The target is the acyl carrier protein of an unclassified Candidatus Omnitrophota bacterium.

Target sequence, possibly a single domain: MTPNSALAVRESSKIKSDVRKLVAQIAKMDAGKVRESASIRDDLGIDSLAAMEILASIEKRLGIVIDEAKAFDVVTVEDLLDLVTQCLKKKKRL

Starting nanobody, numbered sequentially along the chain: QVQLQESGGGLVQAGGSLRLSCAASGNTFNINALGWYRQAPGKEREFVAGIGDSRTLYADSVKGRFTISRDNAKNTVYLQMNSLKPEDTAVYYCAALPPGGFGAYWGQGTQVTVSS

The two are predicted to dock like this:
């Protein structure tokens, strides 16, 4: 693993941690409950208004635009984290 | 499917007021939240205000100046914008979110220009 690869892995892990913390803050729940396997709707009870706030907060904090078409496919926290990571990779290539 | 049409944008002097409307049509029974986003040239799209079943939410930059409201009989959401500033200049987009997930239906946007 090169130094650039190790830095990229640490950056991705921190981004995922920051997004999970943001979700917990907006949904007013303990960060420990925002596990990657948790269903955003069924397990976390996040309503549509909270989802609007979470999306907007992620976009502003990370300086990205979430792909609306792919956002419909998000079910779990892991799905959200993967989408955010994908959007960040797209931004860095531009 | 849900279609959203914004209206009410235009040119207004700083300190003035403007009221935006967003009419929703199609299968609107699946819409749990409606809201407004805006995008200024060269900036990321940002959340402005949202309204759900029992609560409203505002971005800090518009609190006390903007009011979101909803007319369920007309399937329409409104954004009353008072004390407008040049910094409020943007294309304003209506968004409608069904229950669960993060997917949204978007309008085409309406331009708001606030001159000094």
């Amino acid at each position: 693993m090169t130094p650039n690869s190790a830095l990229a892995v640490r950056e991705s892990s921190k981004i995922k941690s920051d997004v999970r913390k943001l979700v917990a803050q907006i949904a007013k729940m303990d960060a420990g409950k925002v596990r990657e396997s948790a269903s955003i709707r069924d397990d976390l009870g996040i309503d549509s208004l909270a989802a609007m706030e979470i999306l907007a907060s992620i976009e502003k904090r990370l300086g990205i635009v979430i792909d609306e078409a792919k956002a419909f496919d998000v079910v779990t926290v892991e799905d959200l984290l993967d989408l955010v990571t994908q959007c960040l990779k797209k931004k860095k290539r531009l | 499917q849900v279609q959203l049409q914004e209206s009410g944008g235009g040119l207004v002097q700083a300190g003035g007021s403007l009221r935006l409307s967003c009419a929703a049509s199609g299968n609107t029974f699946n819409i749990n939240a409606l809201g407004w986003y805006r995008q200024a040239p060269g900036k990321e799209r940002e959340f402005v205000a949202g309204i759900g079943d029992s609560r409203t939410l505002y971005a800090d930059s518009v609190k006390g100046r903007f009011t979101i409201s909803r007319d369920n009989a007309k399937n329409t959401v409104y954004l009353q914008m008072n004390s407008l500033k040049p910094e409020d200049t943007a294309v304003y987009y209506c968004a409608a979110l069904p229950p669960g997930g993060f997917g949204a239906y978007w309008g085409q946007g309406t331009q708001v220009t606030v001159s000094s």

All structures and outcomes here are computed rather than measured, so every verdict on binding is a prediction.

## Mutant 1: p.Arg55Val + p.Pro98Gln

Binder Arg55, in CDR2, forms a salt bridge with target Asp47 and touches target Leu49, while the backbone of CDR3 Pro98 hydrogen-bonds to target Ser48. The mutant is a far poorer predicted binder than the starting design, which remains the incumbent. No reliable pose emerges. Losing the salt bridge is a plausible cause, as is losing proline's rigidity.

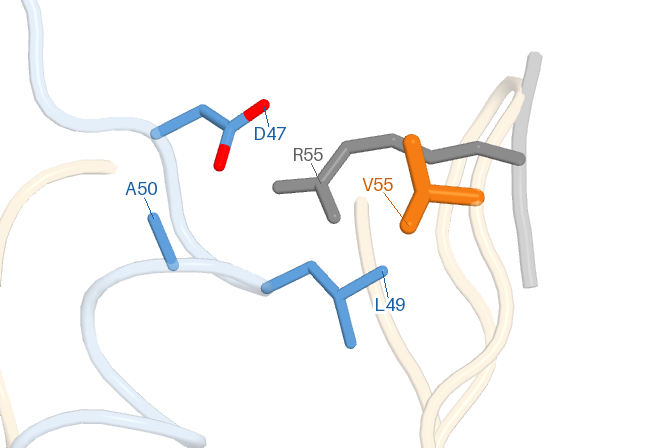
The p.Arg55Val site, with the old side chain in gray, the new one in orange, and target Asp47, Leu49 and Ala50 in blue. Dashes in these pictures mark polar contacts in a single prediction; a bond that most other predictions lack is treated as absent in the text.

## Mutant 2: p.Asn32Tyr + p.Phe102Val

CDR1 Asn32 grazes target Ser48, while CDR3 Phe102 rests on a hydrophobic patch of target Ile40, Ala51, Ile54, Leu55, Val74 and Leu80. This pair is far inferior by the score and is dropped. Its placement is uncertain: valine may be too small for the patch, or tyrosine too bulky at position 32.

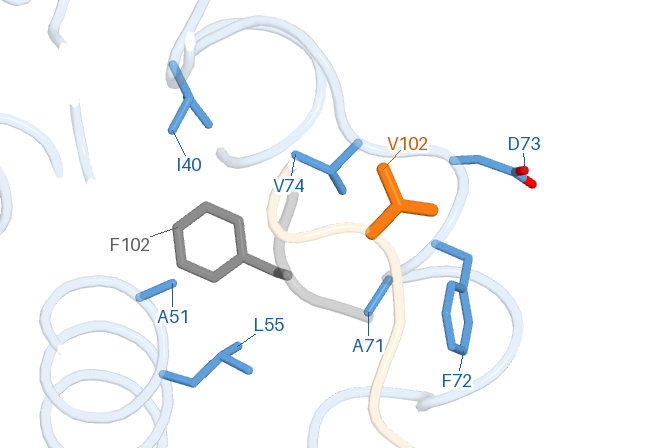
The p.Phe102Val mutation, overlaid on the incumbent's pose, with target Ile40, Ala51, Leu55 and Val74.

## Mutant 3: p.Gly50Phe + p.Leu97Trp

CDR2 Gly50 scarcely reaches target Leu49, and CDR3 Leu97 lies against target Ser48 and Met52. The result is a poorer predicted binder, so the incumbent stays. There is no dependable pose to inspect, but either large ring could crowd the interface.

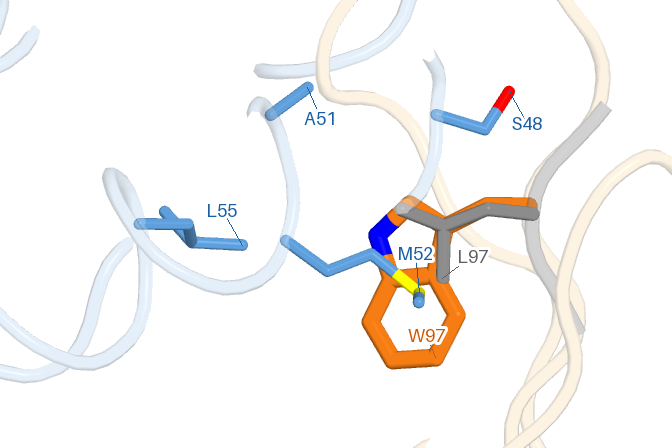
The p.Leu97Trp site with target Ser48, Ala51, Met52 and Leu55.

## Mutant 4: p.Leu57Val + p.Gly103Arg

CDR2 Leu57 contacts target Leu49 and Glu53, and CDR3 Gly103 brushes target Ala71 and Phe72. The mutant scores about level with the incumbent and is not kept. Valine retains both of leucine's partners. Arg103 meets target Phe72 as binder Tyr105 leaves it, perhaps an even trade.

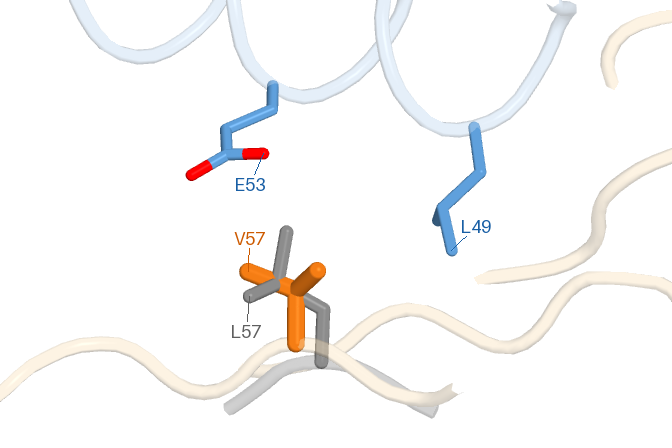
The p.Leu57Val site with target Leu49 and Glu53.

## Mutant 5: p.Gly35Thr + p.Leu97Met

CDR1 Gly35 only skims target Met52, while binder Leu97 touches target Ser48 and Met52. Predicted binding is essentially unchanged, and the incumbent stands. Thr35 now contacts target Met52 and Met97 adds target Ala51, but binder Phe47 loses target Met52, which may offset the gains.

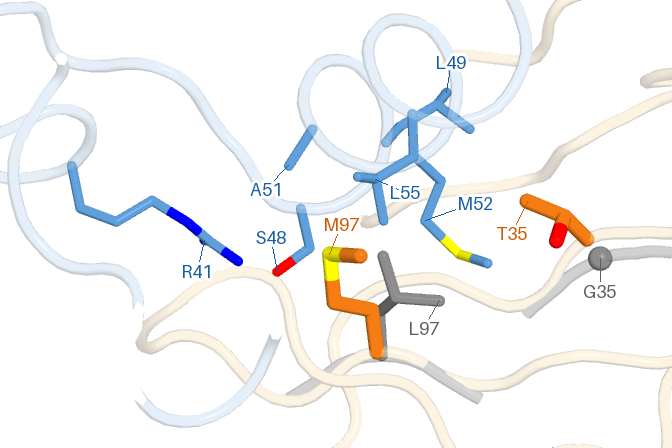
The p.Gly35Thr + p.Leu97Met sites with target Ser48, Ala51 and Met52.

## Mutant 6: p.Asn32His

Binder Asn32 makes only glancing contact with target Ser48. The mutant is comparable by the score and is set aside. Histidine hardly reaches that serine either, which probably explains the small effect.

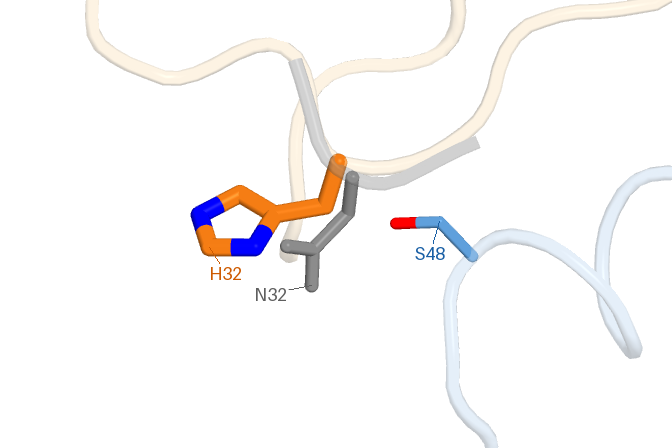
The p.Asn32His site beside target Ser48.

## Mutant 7: p.Asn32Asp + p.Phe102Ile

Binder Asn32 sits at the edge of target Ser48, and Phe102 covers the patch around target Leu55 and Val74. This mutant is a better predicted binder and becomes the incumbent.

Asp32 hydrogen-bonds to target Ser48, a natural pairing of carboxylate and hydroxyl. Ile102 covers less surface than the ring did, touching target Ala71 and Val74, but remains hydrophobic and is larger than valine. Either the new bond or an easier fit could be responsible, since the mutations arrive together.

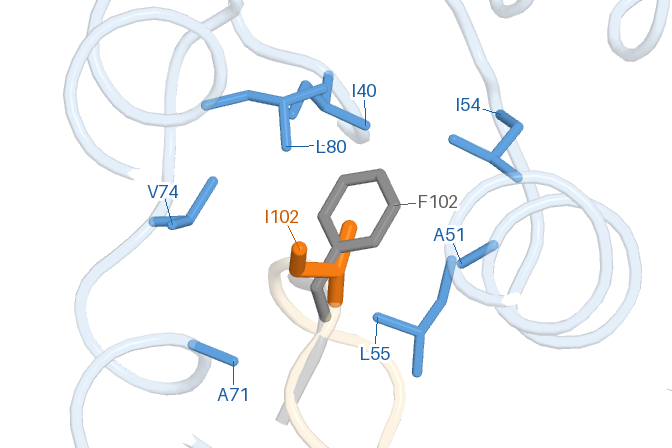
The p.Phe102Ile site with target Ile40, Leu55, Ala71 and Val74.

## Mutant 8: p.Ile51Asn + p.Arg55Met

In CDR2, Ile51 grazes target Leu49, while Arg55 leans on that leucine and pairs with target Asp47. The mutant is far inferior by the score and is discarded. It has no trustworthy pose. As in mutant 1, the positive charge at position 55 is gone, which suggests that it matters, although a polar Asn51 could also disturb the nanobody's own packing.

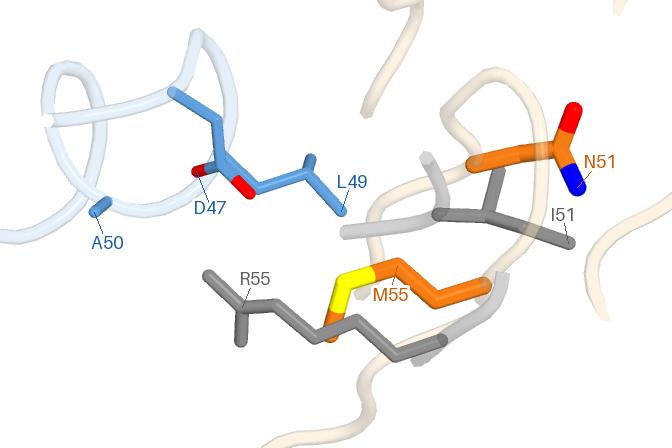
The p.Ile51Asn + p.Arg55Met sites with target Asp47, Leu49 and Ala50.

## Mutant 9: p.Pro98Lys + p.Ala104Leu

In the incumbent's CDR3, Pro98 hydrogen-bonds through its backbone to target Arg41 and Ser48 and rests on target Phe72, which binder Ala104 only brushes. The score barely moves, and neither mutation is kept. Lys98 lies against target Phe72 and hydrogen-bonds to its backbone, while Leu104 reaches target Met52. Lost contacts, including the bond from binder Asp32 to target Ser48, may cancel the benefit.

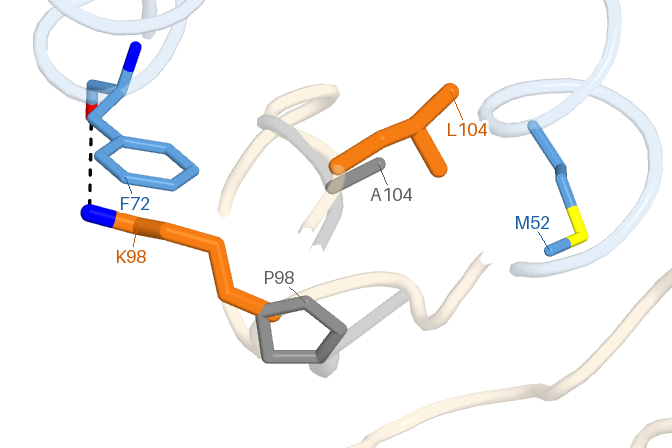
The p.Pro98Lys + p.Ala104Leu sites with target Met52 and Phe72.

## Mutant 10: p.Gly52Trp

CDR2 Gly52 lies just within reach of target Leu49. The mutant is a similar predicted binder, so the incumbent remains. Tryptophan spreads across target Asp47, Ser48 and Leu49, but binder Arg55, Leu97 and Ile102 each lose some packing. The ring seems to replace contacts more than add to them.

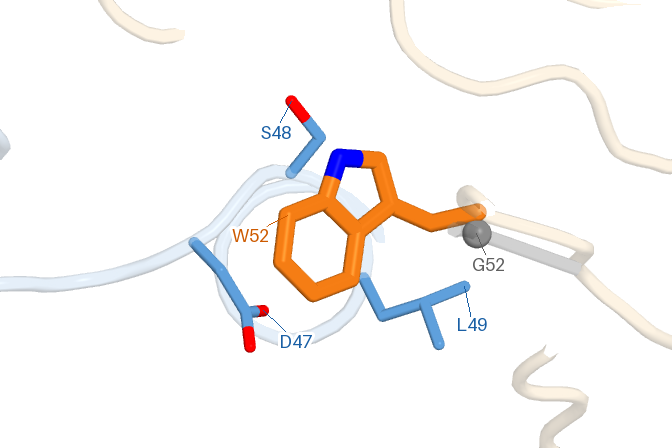
The p.Gly52Trp site with target Asp47, Ser48 and Leu49.

## Mutant 11: p.Leu97Met

Binder Leu97 now nestles against target Ser48, Ala51 and Met52. Methionine is superior by the score and is carried forward. Its partners are the same, so the contacts do not explain the gain. A flexible, unbranched chain may fit more comfortably, though the level result of mutant 5 suggests that any advantage depends on the surrounding residues.

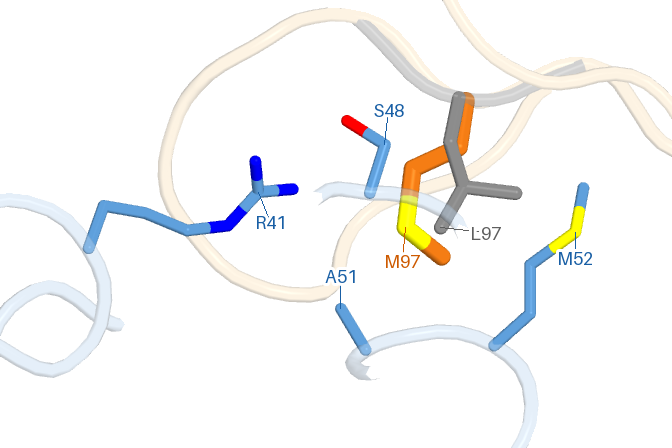
The p.Leu97Met site with target Arg41, Ser48, Ala51 and Met52.

## Mutant 12: p.Pro98Lys

Binder Pro98 still touches target Phe72 and makes backbone hydrogen bonds to target Arg41 and Ser48. Predicted binding stays about the same, and proline is retained. Lys98 only grazes those last two residues, but binder Ile102 gains target Ile40 and Leu55, possibly compensating.

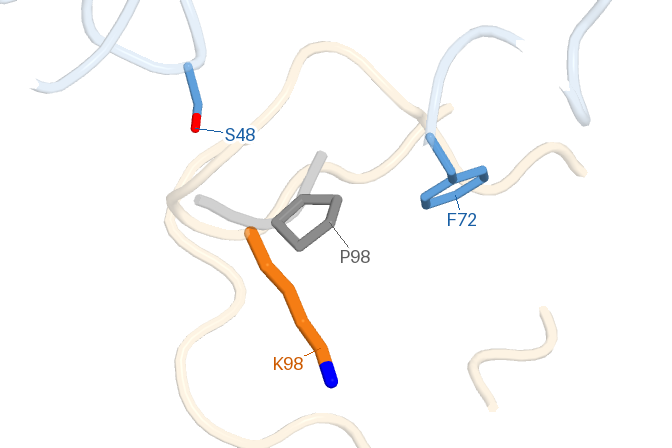
The p.Pro98Lys site with target Ser48 and Phe72.

## Mutant 13: p.Gly35Lys + p.Gly101Met

Binder Gly35 skims target Met52, and the backbone of CDR3 Gly101 hydrogen-bonds to target Arg41. The mutant is inferior by the score and is dropped.

Lys35 contacts target Met52 and forms a salt bridge with target Glu68, while Met101 touches target Phe72. However, position 101 loses its hydrogen bond, and binder Tyr37 loses its hold on target Met52. The new contacts apparently fail to repay what they displace.

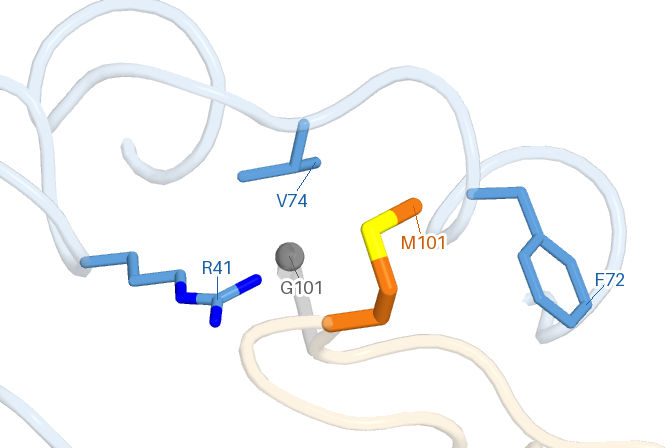
The p.Gly101Met site with target Arg41, Phe72 and Val74.

## Mutant 14: p.Ala96Asp + p.Ile102Thr

CDR3 Ala96 has no consistent target contact, while Ile102 touches target Ala71 and Val74. This is a much poorer predicted binder, and the incumbent holds. No convincing pose is found. Threonine may be too small and polar for the hydrophobic patch, or a charge at the base of CDR3 may distort the loop.

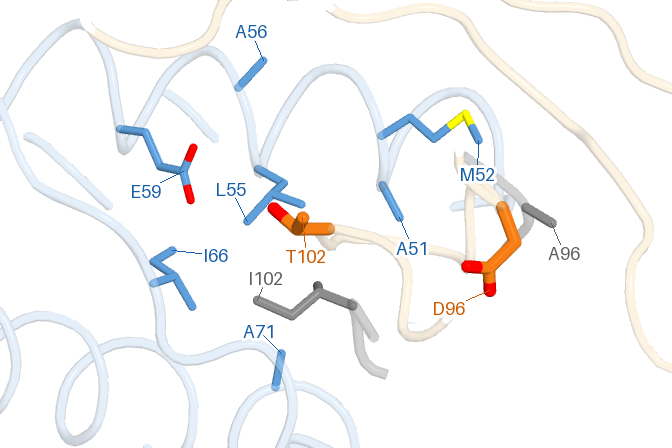
The p.Ala96Asp + p.Ile102Thr mutations, overlaid on the incumbent's pose, with target Met52, Leu55, Glu59 and Ala71.

## Mutant 15: p.Asp32Asn + p.Gly100Asp

Binder Asp32 hydrogen-bonds to target Ser48, and CDR3 Gly100 lightly touches target Arg41. The mutant roughly ties by the score and is not adopted. Asn32 gives up the bond, and Asp100 forms no salt bridge. The lost bond may be dispensable, or a new one from the backbone of binder Pro99 to target Arg41 may make up for it.

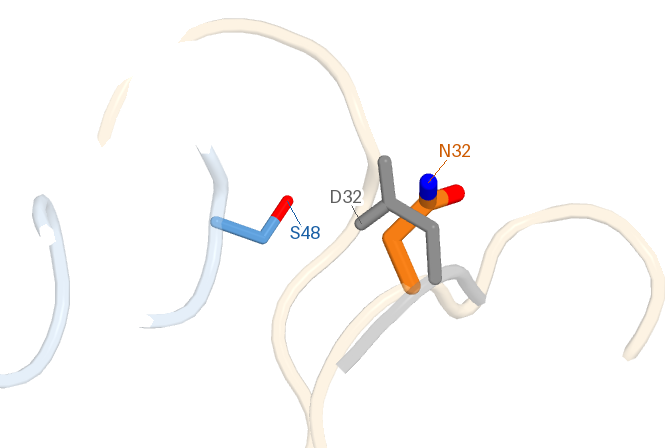
The p.Asp32Asn site beside target Ser48.

## Mutant 16: p.Pro98Lys + p.Ala104Leu

Binder Pro98 engages target Arg41, Ser48 and Phe72, while Ala104 scarcely meets that phenylalanine. The pair gives a better predicted binder and joins the incumbent.

Lys98 again contacts target Phe72 and bonds to its backbone, but Leu104 now settles on target Leu55. Framework Arg45 gains a hydrogen bond to the backbone of target Ile66, although binder Tyr37 loses target Met52 and Ala56. Only Met97 distinguishes this sequence from mutant 9, so it may let the loop seat differently.

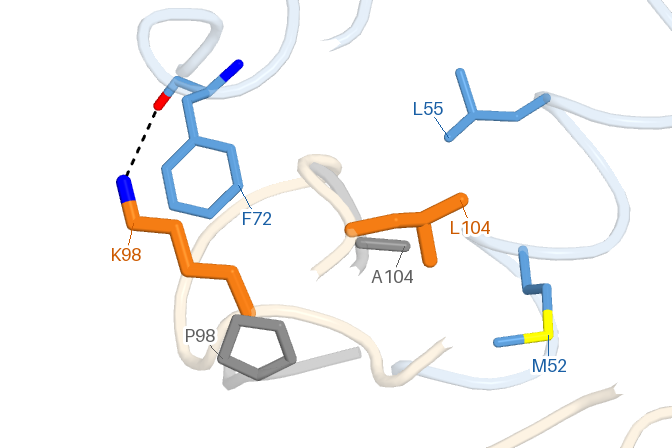
The p.Pro98Lys + p.Ala104Leu sites with target Met52, Leu55 and Phe72.

## The final design and what the target wants

The best design overall is mutant 16, carrying p.Asn32Asp + p.Leu97Met + p.Pro98Lys + p.Phe102Ile + p.Ala104Leu. It is a far better predicted binder than the start, with moderate confidence in the modelled interface.

Final sequence: QVQLQESGGGLVQAGGSLRLSCAASGNTFNIDALGWYRQAPGKEREFVAGIGDSRTLYADSVKGRFTISRDNAKNTVYLQMNSLKPEDTAVYYCAAMKPGGIGLYWGQGTQVTVSS

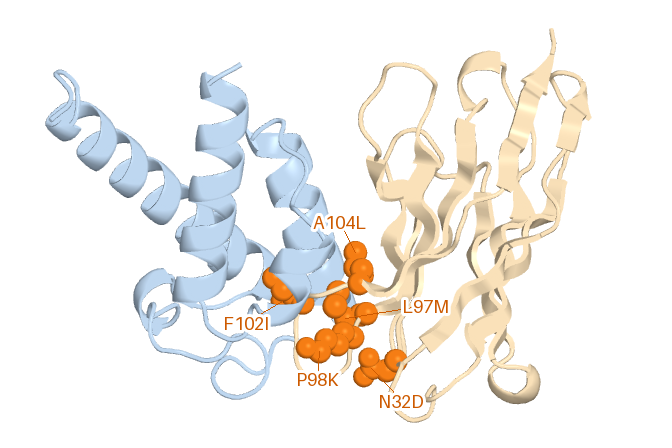
The final complex, with the target in pale blue, the binder in pale orange, and side chains that differ from the start as orange spheres.

The predictions favor hydrophobic CDR3 side chains on the target's nonpolar surface: methionine at 97 against target Ala51 and Met52, and a sizeable residue such as isoleucine at 102 against target Ile40, Leu55 and Val74. With Met97 present, they also favor Lys98 and Leu104 together, meeting target Phe72 and Leu55.

Around this core, they favor keeping positive charges opposite the target's acids, with binder Arg55 at target Asp47 and binder Arg45 at target Glu59 and Glu68. The aromatic binder residues Phe47, Tyr105 and Trp106 add packing, though they and Arg45 are untested by mutation.

The predictions argue against removing Arg55, placing a small or polar residue at 102, burdening 50 and 97 with large rings, or putting long side chains at 35 and 101. Each of these warnings rests on paired mutations, so the blame for any single position remains an inference.